# Design review: a nanobody against Stage 0 sporulation protein A homolog

The target is Stage 0 sporulation protein A homolog from Eubacteriales.

Target sequence: MMQKISVLLVDDHQVIRKGLRLVLEDSGEIEVVGEASNGEEAIELTFQYAPDLVIMDLNLPGIDGIQAMKMIKDIKPDQRVLVLTMHEDSIYLDKVLAAGGNGFVLKRVADVELLSAIRAVHRGEFYVDTSFQKYLVTRALKPERYAEMKKFELTTRETELLQLIALGYSNMEIAKKLNISIKTVENHKTRIHDKLGINSRSKLVRYAKDNGLV

Starting nanobody, numbered sequentially along its chain: DVQLVESGGGLVQPGGSLRLSCAASGRTSNLFLTGWFRQAPGKAREFVVAIYWSDITRDAVSLEGRFTISRDNAKNTVYLQINSLRPEDTAVYYCASVDIPNLSFIGGNWKYDYWGQGTLVTVSS

The predicted pose of the binder on its target:
Amino acid sequence: MMQKISVLLVDDHQVIRKGLRLVLEDSGEIEVVGEASNGEEAIELTFQYAPDLVIMDLNLPGIDGIQAMKMIKDIKPDQRVLVLTMHEDSIYLDKVLAAGGNGFVLKRVADVELLSAIRAVHRGEFYVDTSFQKYLVTRALKPERYAEMKKFELTTRETELLQLIALGYSNMEIAKKLNISIKTVENHKTRIHDKLGINSRSKLVRYAKDNGLV
Amino acid sequence: DVQLVESGGGLVQPGGSLRLSCAASGRTSNLFLTGWFRQAPGKAREFVVAIYWSDITRDAVSLEGRFTISRDNAKNTVYLQINSLRPEDTAVYYCASVDIPNLSFIGGNWKYDYWGQGTLVTVSS
Repeated sequence: MMQKISVLLVDDHQVIRKGLRLVLEDSGEIEVVGEASNGEEAIELTFQYAPDLVIMDLNLPGIDGIQAMKMIKDIKPDQRVLVLTMHEDSIYLDKVLAAGGNGFVLKRVADVELLSAIRAVHRGEFYVDTSFQKYLVTRALKPERYAEMKKFELTTRETELLQLIALGYSNMEIAKKLNISIKTVENHKTRIHDKLGINSRSKLVRYAKDNGLV
Repeated sequence: DVQLVESGGGLVQPGGSLRLSCAASGRTSNLFLTGWFRQAPGKAREFVVAIYWSDITRDAVSLEGRFTISRDNAKNTVYLQINSLRPEDTAVYYCASVDIPNLSFIGGNWKYDYWGQGTLVTVSS
């Protein structure tokens, strides 16, 4: 009797989890042994259920998905984690790699690639969405070109700040929320404008929406 | 098992500051999270702040950042810095820890496995 691949689904959107569970269990190869809606539950249930694979969204309330994955990997280094995310920015792939993640798949192609990604990661392979393969080659083989590309990408802090701007927070509110000075908020906003070539609040909000930051 | 010993309590004036210590001994290598709770006279024990082994921190929203947690791994000690002390901060302060084998997150809260005996902080009115 062939044993199914046990999976923990981690995503704060119930409709997404329900749809994913149906697709995965219909394959006949996969058993969803649990669901988590935040980073703390992801850590708890990973330890409790010892799944073959954790499917992890990055945007989680509480402990976010990158932090949850790092904490899981520190406790259970051999725990396989496949990231399933809406974030197409290559900085998120870099963070997943640095945290020891085993795969990275975009939600928009999950209907096509998720089962293959699960099989590959279960076999011990690293899986990445085909749209990122050229990026990985550049990262590994041409370090100076990779460094040049990263010069114009938003940092994690800049991305967080852009999200808060798009939600309508003032500089003072952002400073409080991120526990930084108003001057630091202003410096980050200048870098965001420079990197994106955008000089209006309405265009920044549009950019954030178009890239799934809000 | 793990023993937690709090120290640093005492009588302070309103607006003052105090640093509490929680020294851990025993099987400390598997501690997931160490936190501070407090219990004012006649009230339920309440969460104050905690620190994961990874240095990520978790605060009670109602305390508005007046309580800062830090750790010294060489001494196996966790500190609670309390600033801008108010009479309502008068309480017995407890240190508590979560053990990795016993992880339980229910209703948005971790279940704590080990507790200290507490240290009294009194803020004069």

All structures, and all verdicts on whether a mutation helps, harms or preserves binding, are computed rather than measured.

## 1. S54N

The binder with S54N is predicted to outbind the starting design. In CDR2, Ser54 only grazes the target's Met71, while Asn54 brushes both Met71 and Gln67. The longer amide may fit this edge better, though such light contacts hardly explain the gain. S54N is carried forward.

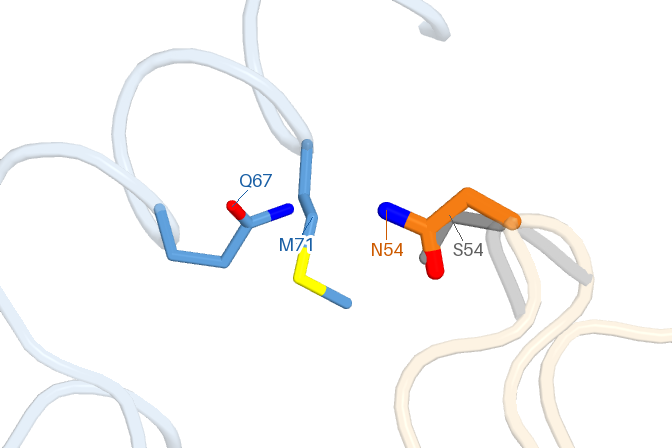
S54N beside target Gln67 and Met71, with the old side chain in gray, the new one in orange and target residues in blue. Dashes in these pictures mark polar contacts in a single prediction; the description keeps to bonds found in a majority of the models.

## 2. F105Y

The thing to know about F105Y is that it weakens the predicted interaction relative to the best design so far. In CDR3, Phe105 lies against the target's Glu40, Glu41 and Glu44. Tyr105 keeps the backbone hydrogen bond to Glu44 but packs only against Glu40, so the added hydroxyl may unseat the ring in this setting. Phe105 stays.

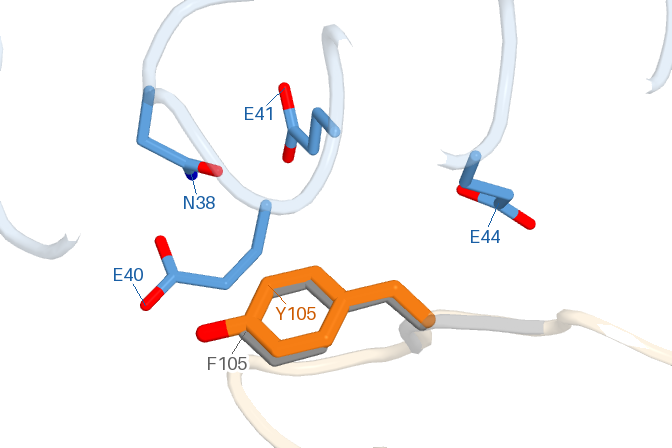
F105Y with target Asn38, Glu40, Glu41 and Glu44, the old binder overlaid on the new pose.

## 3. L33A/I56Y

If the binder takes on L33A/I56Y, its engagement with the target is expected to be severely impaired. In CDR2, Tyr56 adds target Ile63 and Met71 to the Gln67 contact of Ile56. CDR1 position 33 has no lasting target contact before or after.

The binder shifts, its Trp110 gaining target Ile43 and its Phe32 losing target Met71. Shortening Leu33 may remove internal support for the loops, but this mutant cannot separate the two mutations. The pair is dropped.

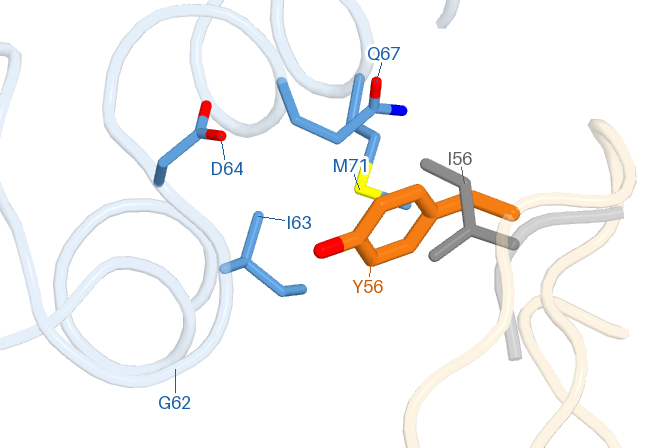
I56Y with target Gly62, Ile63, Asp64, Gln67 and Met71.

## 4. S104L

Computed against the best design so far, S104L is strongly negative for binding. Ser104 in CDR3 only skims the target's Glu44, yet the leucine mutant cannot be placed reliably on the target. A branched hydrocarbon may suit this acidic margin poorly or disturb the loop; the original contact is too light to explain the loss. Ser104 stays.

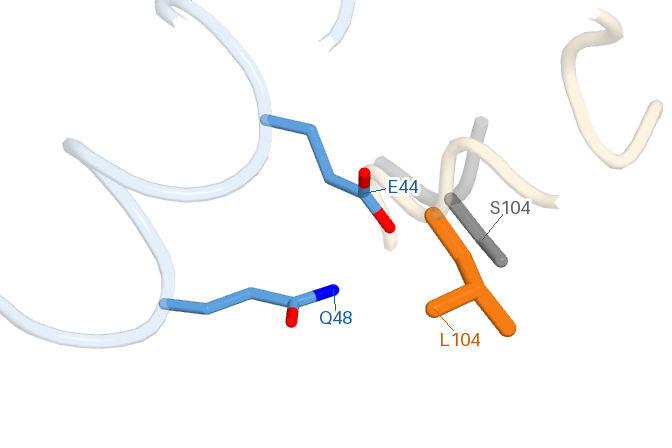
S104L overlaid on the earlier pose, beside target Glu44 and Gln48.

## 5. I56T

For I56T, the model expects binding to hold. Ile56 rests against the target's Gln67, whereas the smaller, polar Thr56 forms a hydrogen bond to it. The binder's Phe32 also loses target Met71. The new bond may roughly offset the lost packing, and the mutation is not adopted.

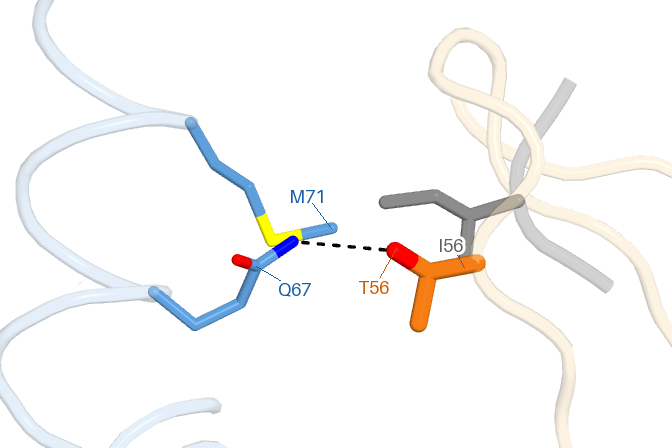
I56T with target Gln67 and Met71.

## 6. I56E

The binder with I56E roughly matches the best design so far in predicted binding. Glu56 lies against the target's Gln67 as isoleucine does, presumably using its methylene groups. Position 56 thus appears to tolerate a hydroxyl or a negative charge without profiting from either. Ile56 stays.

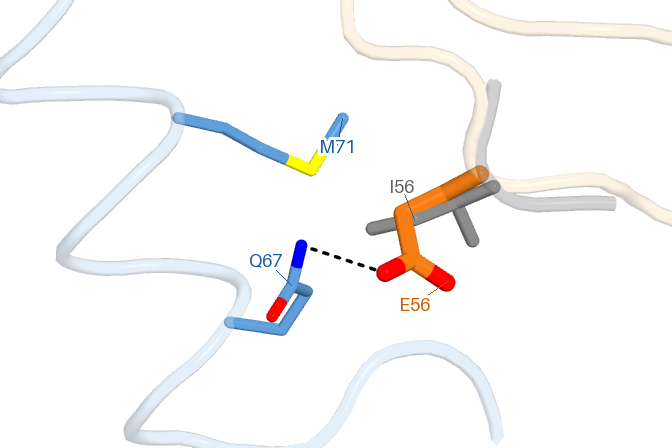
I56E with target Gln67 and Met71.

## 7. Y52T/S104D

The main point about Y52T/S104D is that it greatly weakens the modelled interaction. Tyr52 in CDR2 covers the target's Ile63 and Met71, and the binder's Ser104 grazes target Glu44. The mutant has no dependable bound arrangement. Threonine may be too short for the hydrophobic patch, and aspartate may repel Glu44. Either could be responsible, and both are discarded.

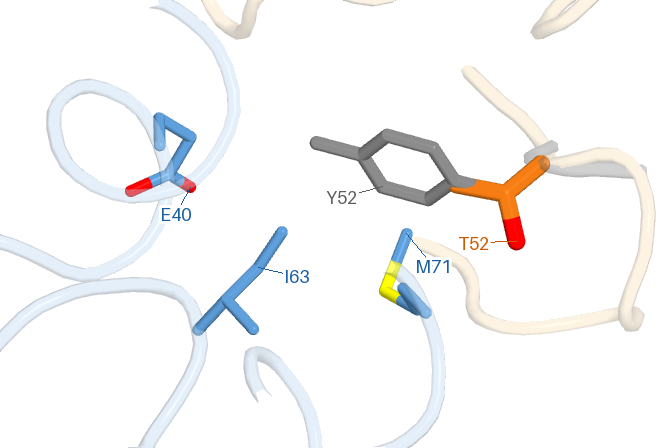
Y52T overlaid on the earlier pose, with target Glu40, Ile63 and Met71.

## 8. S104L/F105R

If the binder takes on S104L/F105R, its predicted engagement drops sharply. The pair replaces the serine near target Glu44 and the ring lying along target Glu40, Glu41 and Glu44, and no trustworthy complex emerges. S104L is already very damaging alone, so this says little about Arg105. Neither is kept.

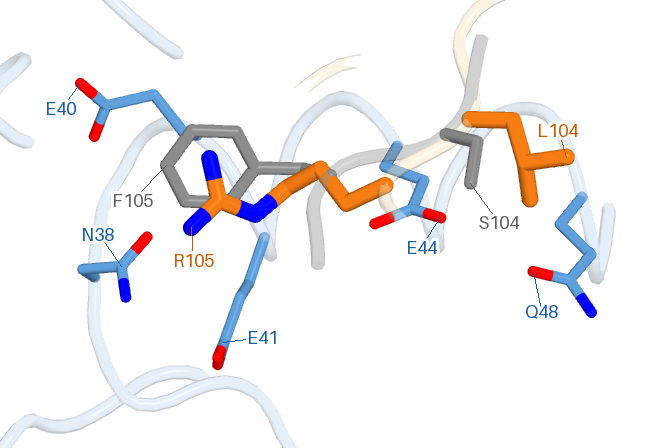
S104L/F105R with target Asn38, Glu40, Glu41, Glu44 and Gln48.

## 9. I56Y/S104R

Computed against the best design so far, I56Y/S104R is positive for binding. Where Ile56 meets only the target's Gln67, Tyr56 spreads across Ile63, Gln67 and Met71, although the binder's Phe32 loses its Met71 contact. Arg104, like serine, only skims target Glu44.

The ring may bury more hydrophobic surface, and arginine may complement the nearby acids, but neither effect is isolated. Tyr56 reaches the same residues in mutant 3, which makes L33A the likelier cause of that loss. Both I56Y and S104R are carried forward.

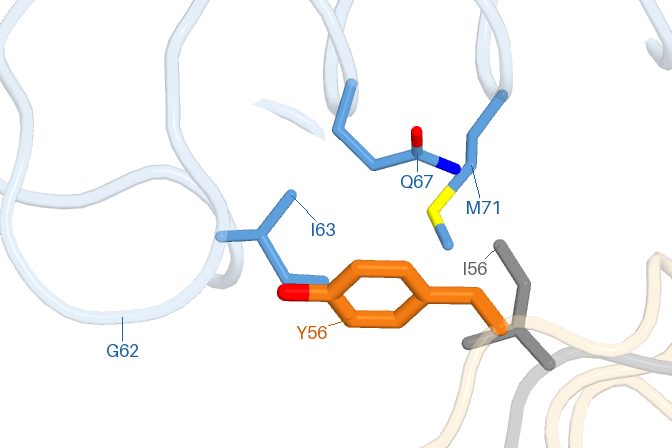
I56Y with target Gly62, Ile63, Gln67 and Met71.

## 10. W53F

For W53F, the model expects binding to rise. In CDR2, Phe53 keeps tryptophan's packing against the target's Met71, Asp74 and Ile75 but gives up its hydrogen bond to Asp74. The binder's Phe32 and Asn54 now settle against Met71, while its Trp110 loses target Glu44.

The smaller ring may let its neighbors close around the methionine, a fit apparently worth more than the hydrogen bond. W53F joins the best design so far.

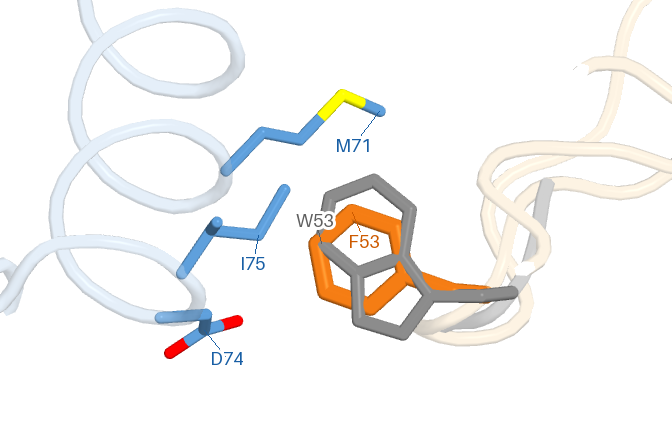
W53F with target Met71, Asp74 and Ile75.

## 11. W110R

The binder with W110R is predicted to underperform the best design so far by a wide margin. Trp110 in CDR3 leans on the target's Glu40, and with arginine there the binder's placement becomes uncertain. Although arginine could pair with glutamate, its charge seems no substitute for the broad indole, which may also brace the loop. Trp110 stays.

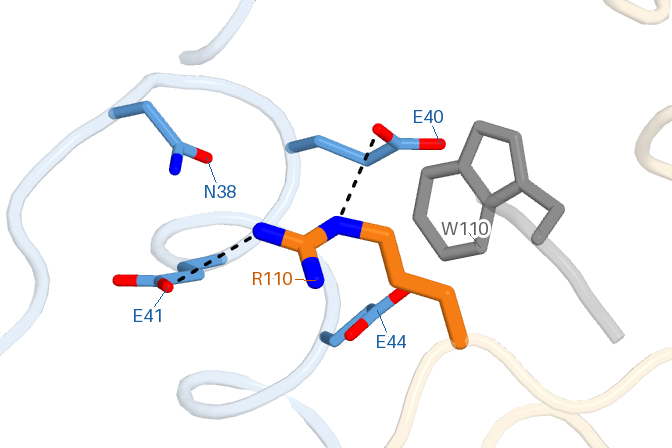
W110R with target Asn38, Glu40, Glu41 and Glu44.

## 12. Y52E

The thing to know about Y52E is that it severely weakens the predicted interaction. It removes the ring covering the target's Ile63 and Met71, and the mutant finds no convincing position. A carboxylate is probably costly to bury against these nonpolar side chains. This single mutation also suggests that losing Tyr52 contributes to the result of mutant 7. Tyr52 stays.

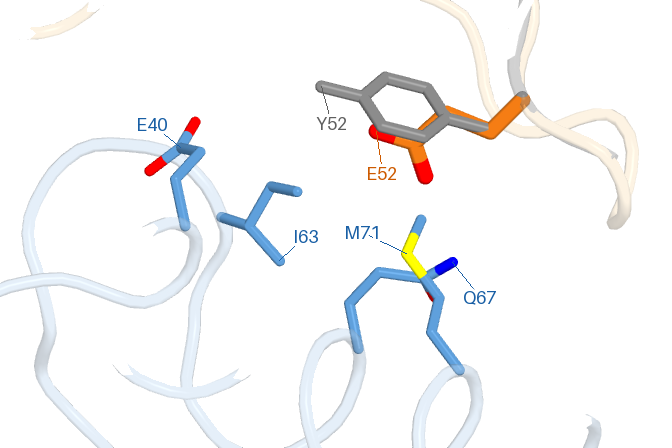
Y52E overlaid on the earlier pose, with target Glu40, Ile63, Gln67 and Met71.

## 13. L103K/R104K

If the binder takes on L103K/R104K, its engagement is expected to be greatly impaired. In CDR3, Leu103 sits against the target's Phe47 and Arg104 brushes target Glu44; the lysines' contacts cannot be assigned with confidence. R104K preserves charge, whereas L103K puts a charge into a hydrophobic contact. That makes L103K the more plausible cause, though it is not tested alone. The pair is dropped.

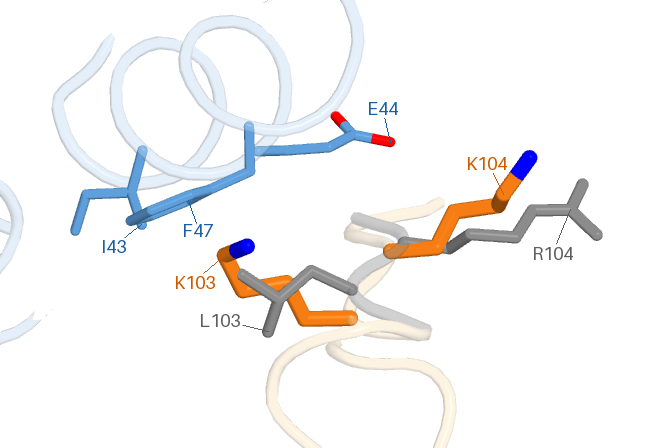
L103K/R104K overlaid on the earlier pose, with target Ile43, Glu44 and Phe47.

## 14. F105W

Computed against the best design so far, F105W is about flat for binding. In the current complex, Phe105 packs only against the target's Glu40 and makes a backbone hydrogen bond to Glu44. Trp105 keeps both and also reaches target Glu41. There seems to be room for a larger ring but little reward, so Phe105 stays.

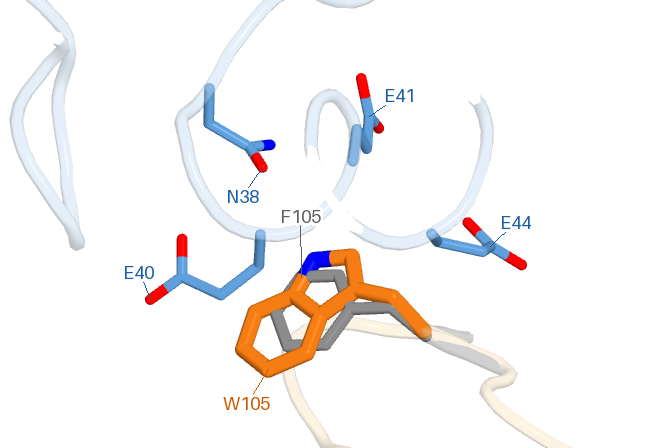
F105W with target Asn38, Glu40, Glu41 and Glu44, the old binder overlaid on the new pose.

## 15. F32T/F105R

For F32T/F105R, the model expects binding to fall steeply. Phe32 in CDR1 spans the target's Ile43, Met71 and Ile75, while the binder's Phe105 rests on target Glu40. Without these rings, no reliable pose is found. Threonine probably cannot fill the hydrophobic site, and flexible arginine may replace a ring poorly, but the blame cannot be divided. Neither is kept.

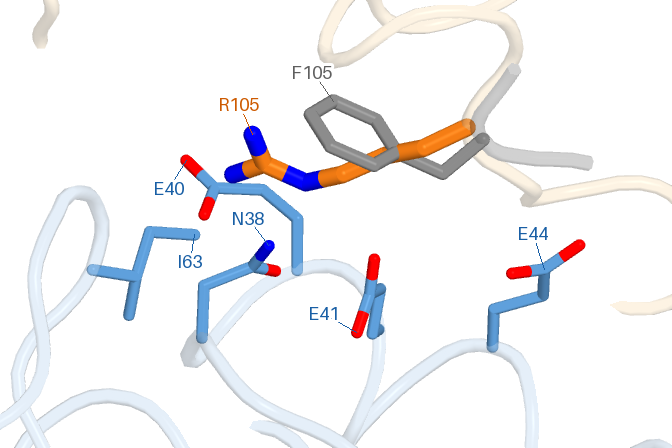
F105R overlaid on the earlier pose, with target Asn38, Glu40, Glu41, Glu44 and Ile63.

## 16. F105Y

The binder with F105Y is this time predicted to roughly match the best design so far. Tyr105 retains the backbone hydrogen bond to target Glu44 and extends phenylalanine's packing from Glu40 to Glu41 and Glu44. The same mutation narrows the packing and fares worse in mutant 2, so its effect seems to depend on the surrounding sequence. Phe105 stays.

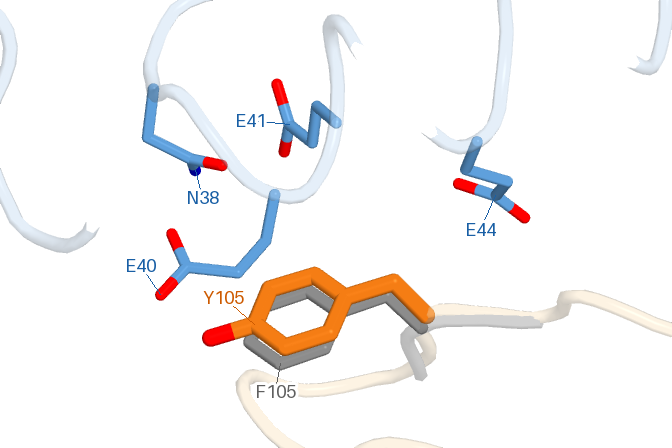
F105Y beside target Asn38, Glu40, Glu41 and Glu44, the old binder overlaid on the new pose.

## 17. L103I

The main point about L103I is that it leaves the predicted interaction essentially unchanged. Ile103 preserves leucine's contact with the target's Phe47 and adds Glu44, while the binder's Phe105 picks up target Glu41. Either aliphatic shape appears to serve against Phe47, and the extra contacts bring no clear benefit. Leu103 stays.

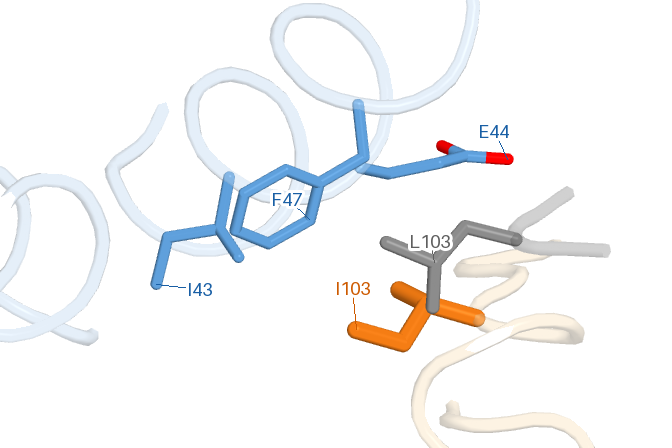
L103I with target Ile43, Glu44 and Phe47.

## The best design

The best design overall is mutant 10, which carries W53F/S54N/I56Y/S104R. It is predicted to bind far better than the starting nanobody, and its interface is modelled with confidence.

Final sequence: DVQLVESGGGLVQPGGSLRLSCAASGRTSNLFLTGWFRQAPGKAREFVVAIYFNDYTRDAVSLEGRFTISRDNAKNTVYLQINSLRPEDTAVYYCASVDIPNLRFIGGNWKYDYWGQGTLVTVSS

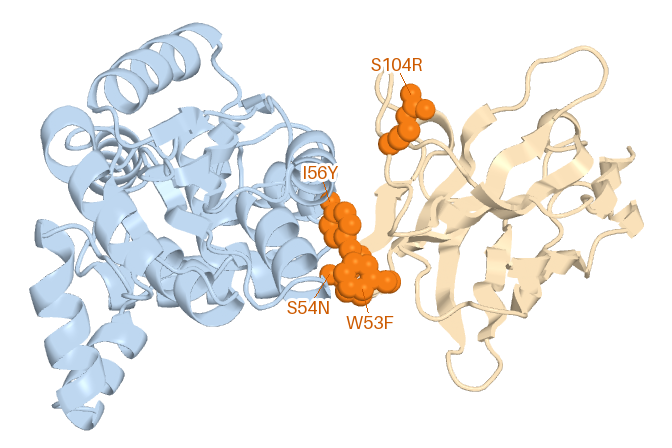
The whole final complex, with the target in pale blue, the binder in pale orange and the side chains changed from the start as orange spheres.

## What this target wants from a binder

The predictions favor aromatic cover over the target's hydrophobic patch of Ile43, Ile63, Met71 and Ile75. The binder's Phe32, Tyr52, Phe53, Asn54 and Tyr56 all converge on Met71, flanked by its Ile100 on target Ile75 and its Arg58 on target Gly62. Phenylalanine is preferred to tryptophan at 53, and asparagine to serine at 54. Position 56 is tolerant, and the gain with tyrosine there is seen only together with Arg104.

Along the target's acidic helix, the predictions favor leucine or isoleucine at binder position 103 against target Phe47, tryptophan at 110, and an aromatic ring at 105 with its backbone hydrogen bond to target Glu44. No ring tried at 105 improves on phenylalanine.

They argue against glutamate at binder position 52, leucine at 104 and arginine at 110, each very damaging alone. Thr32, Ala33, Thr52, Lys103, Asp104 and Arg105 in the binder are also suspect, though seen only in double mutants. Overall, the predictions favor keeping hydrophobic and aromatic contacts intact, even beside the target's glutamates, and accept positive charge at the lightly engaged position 104.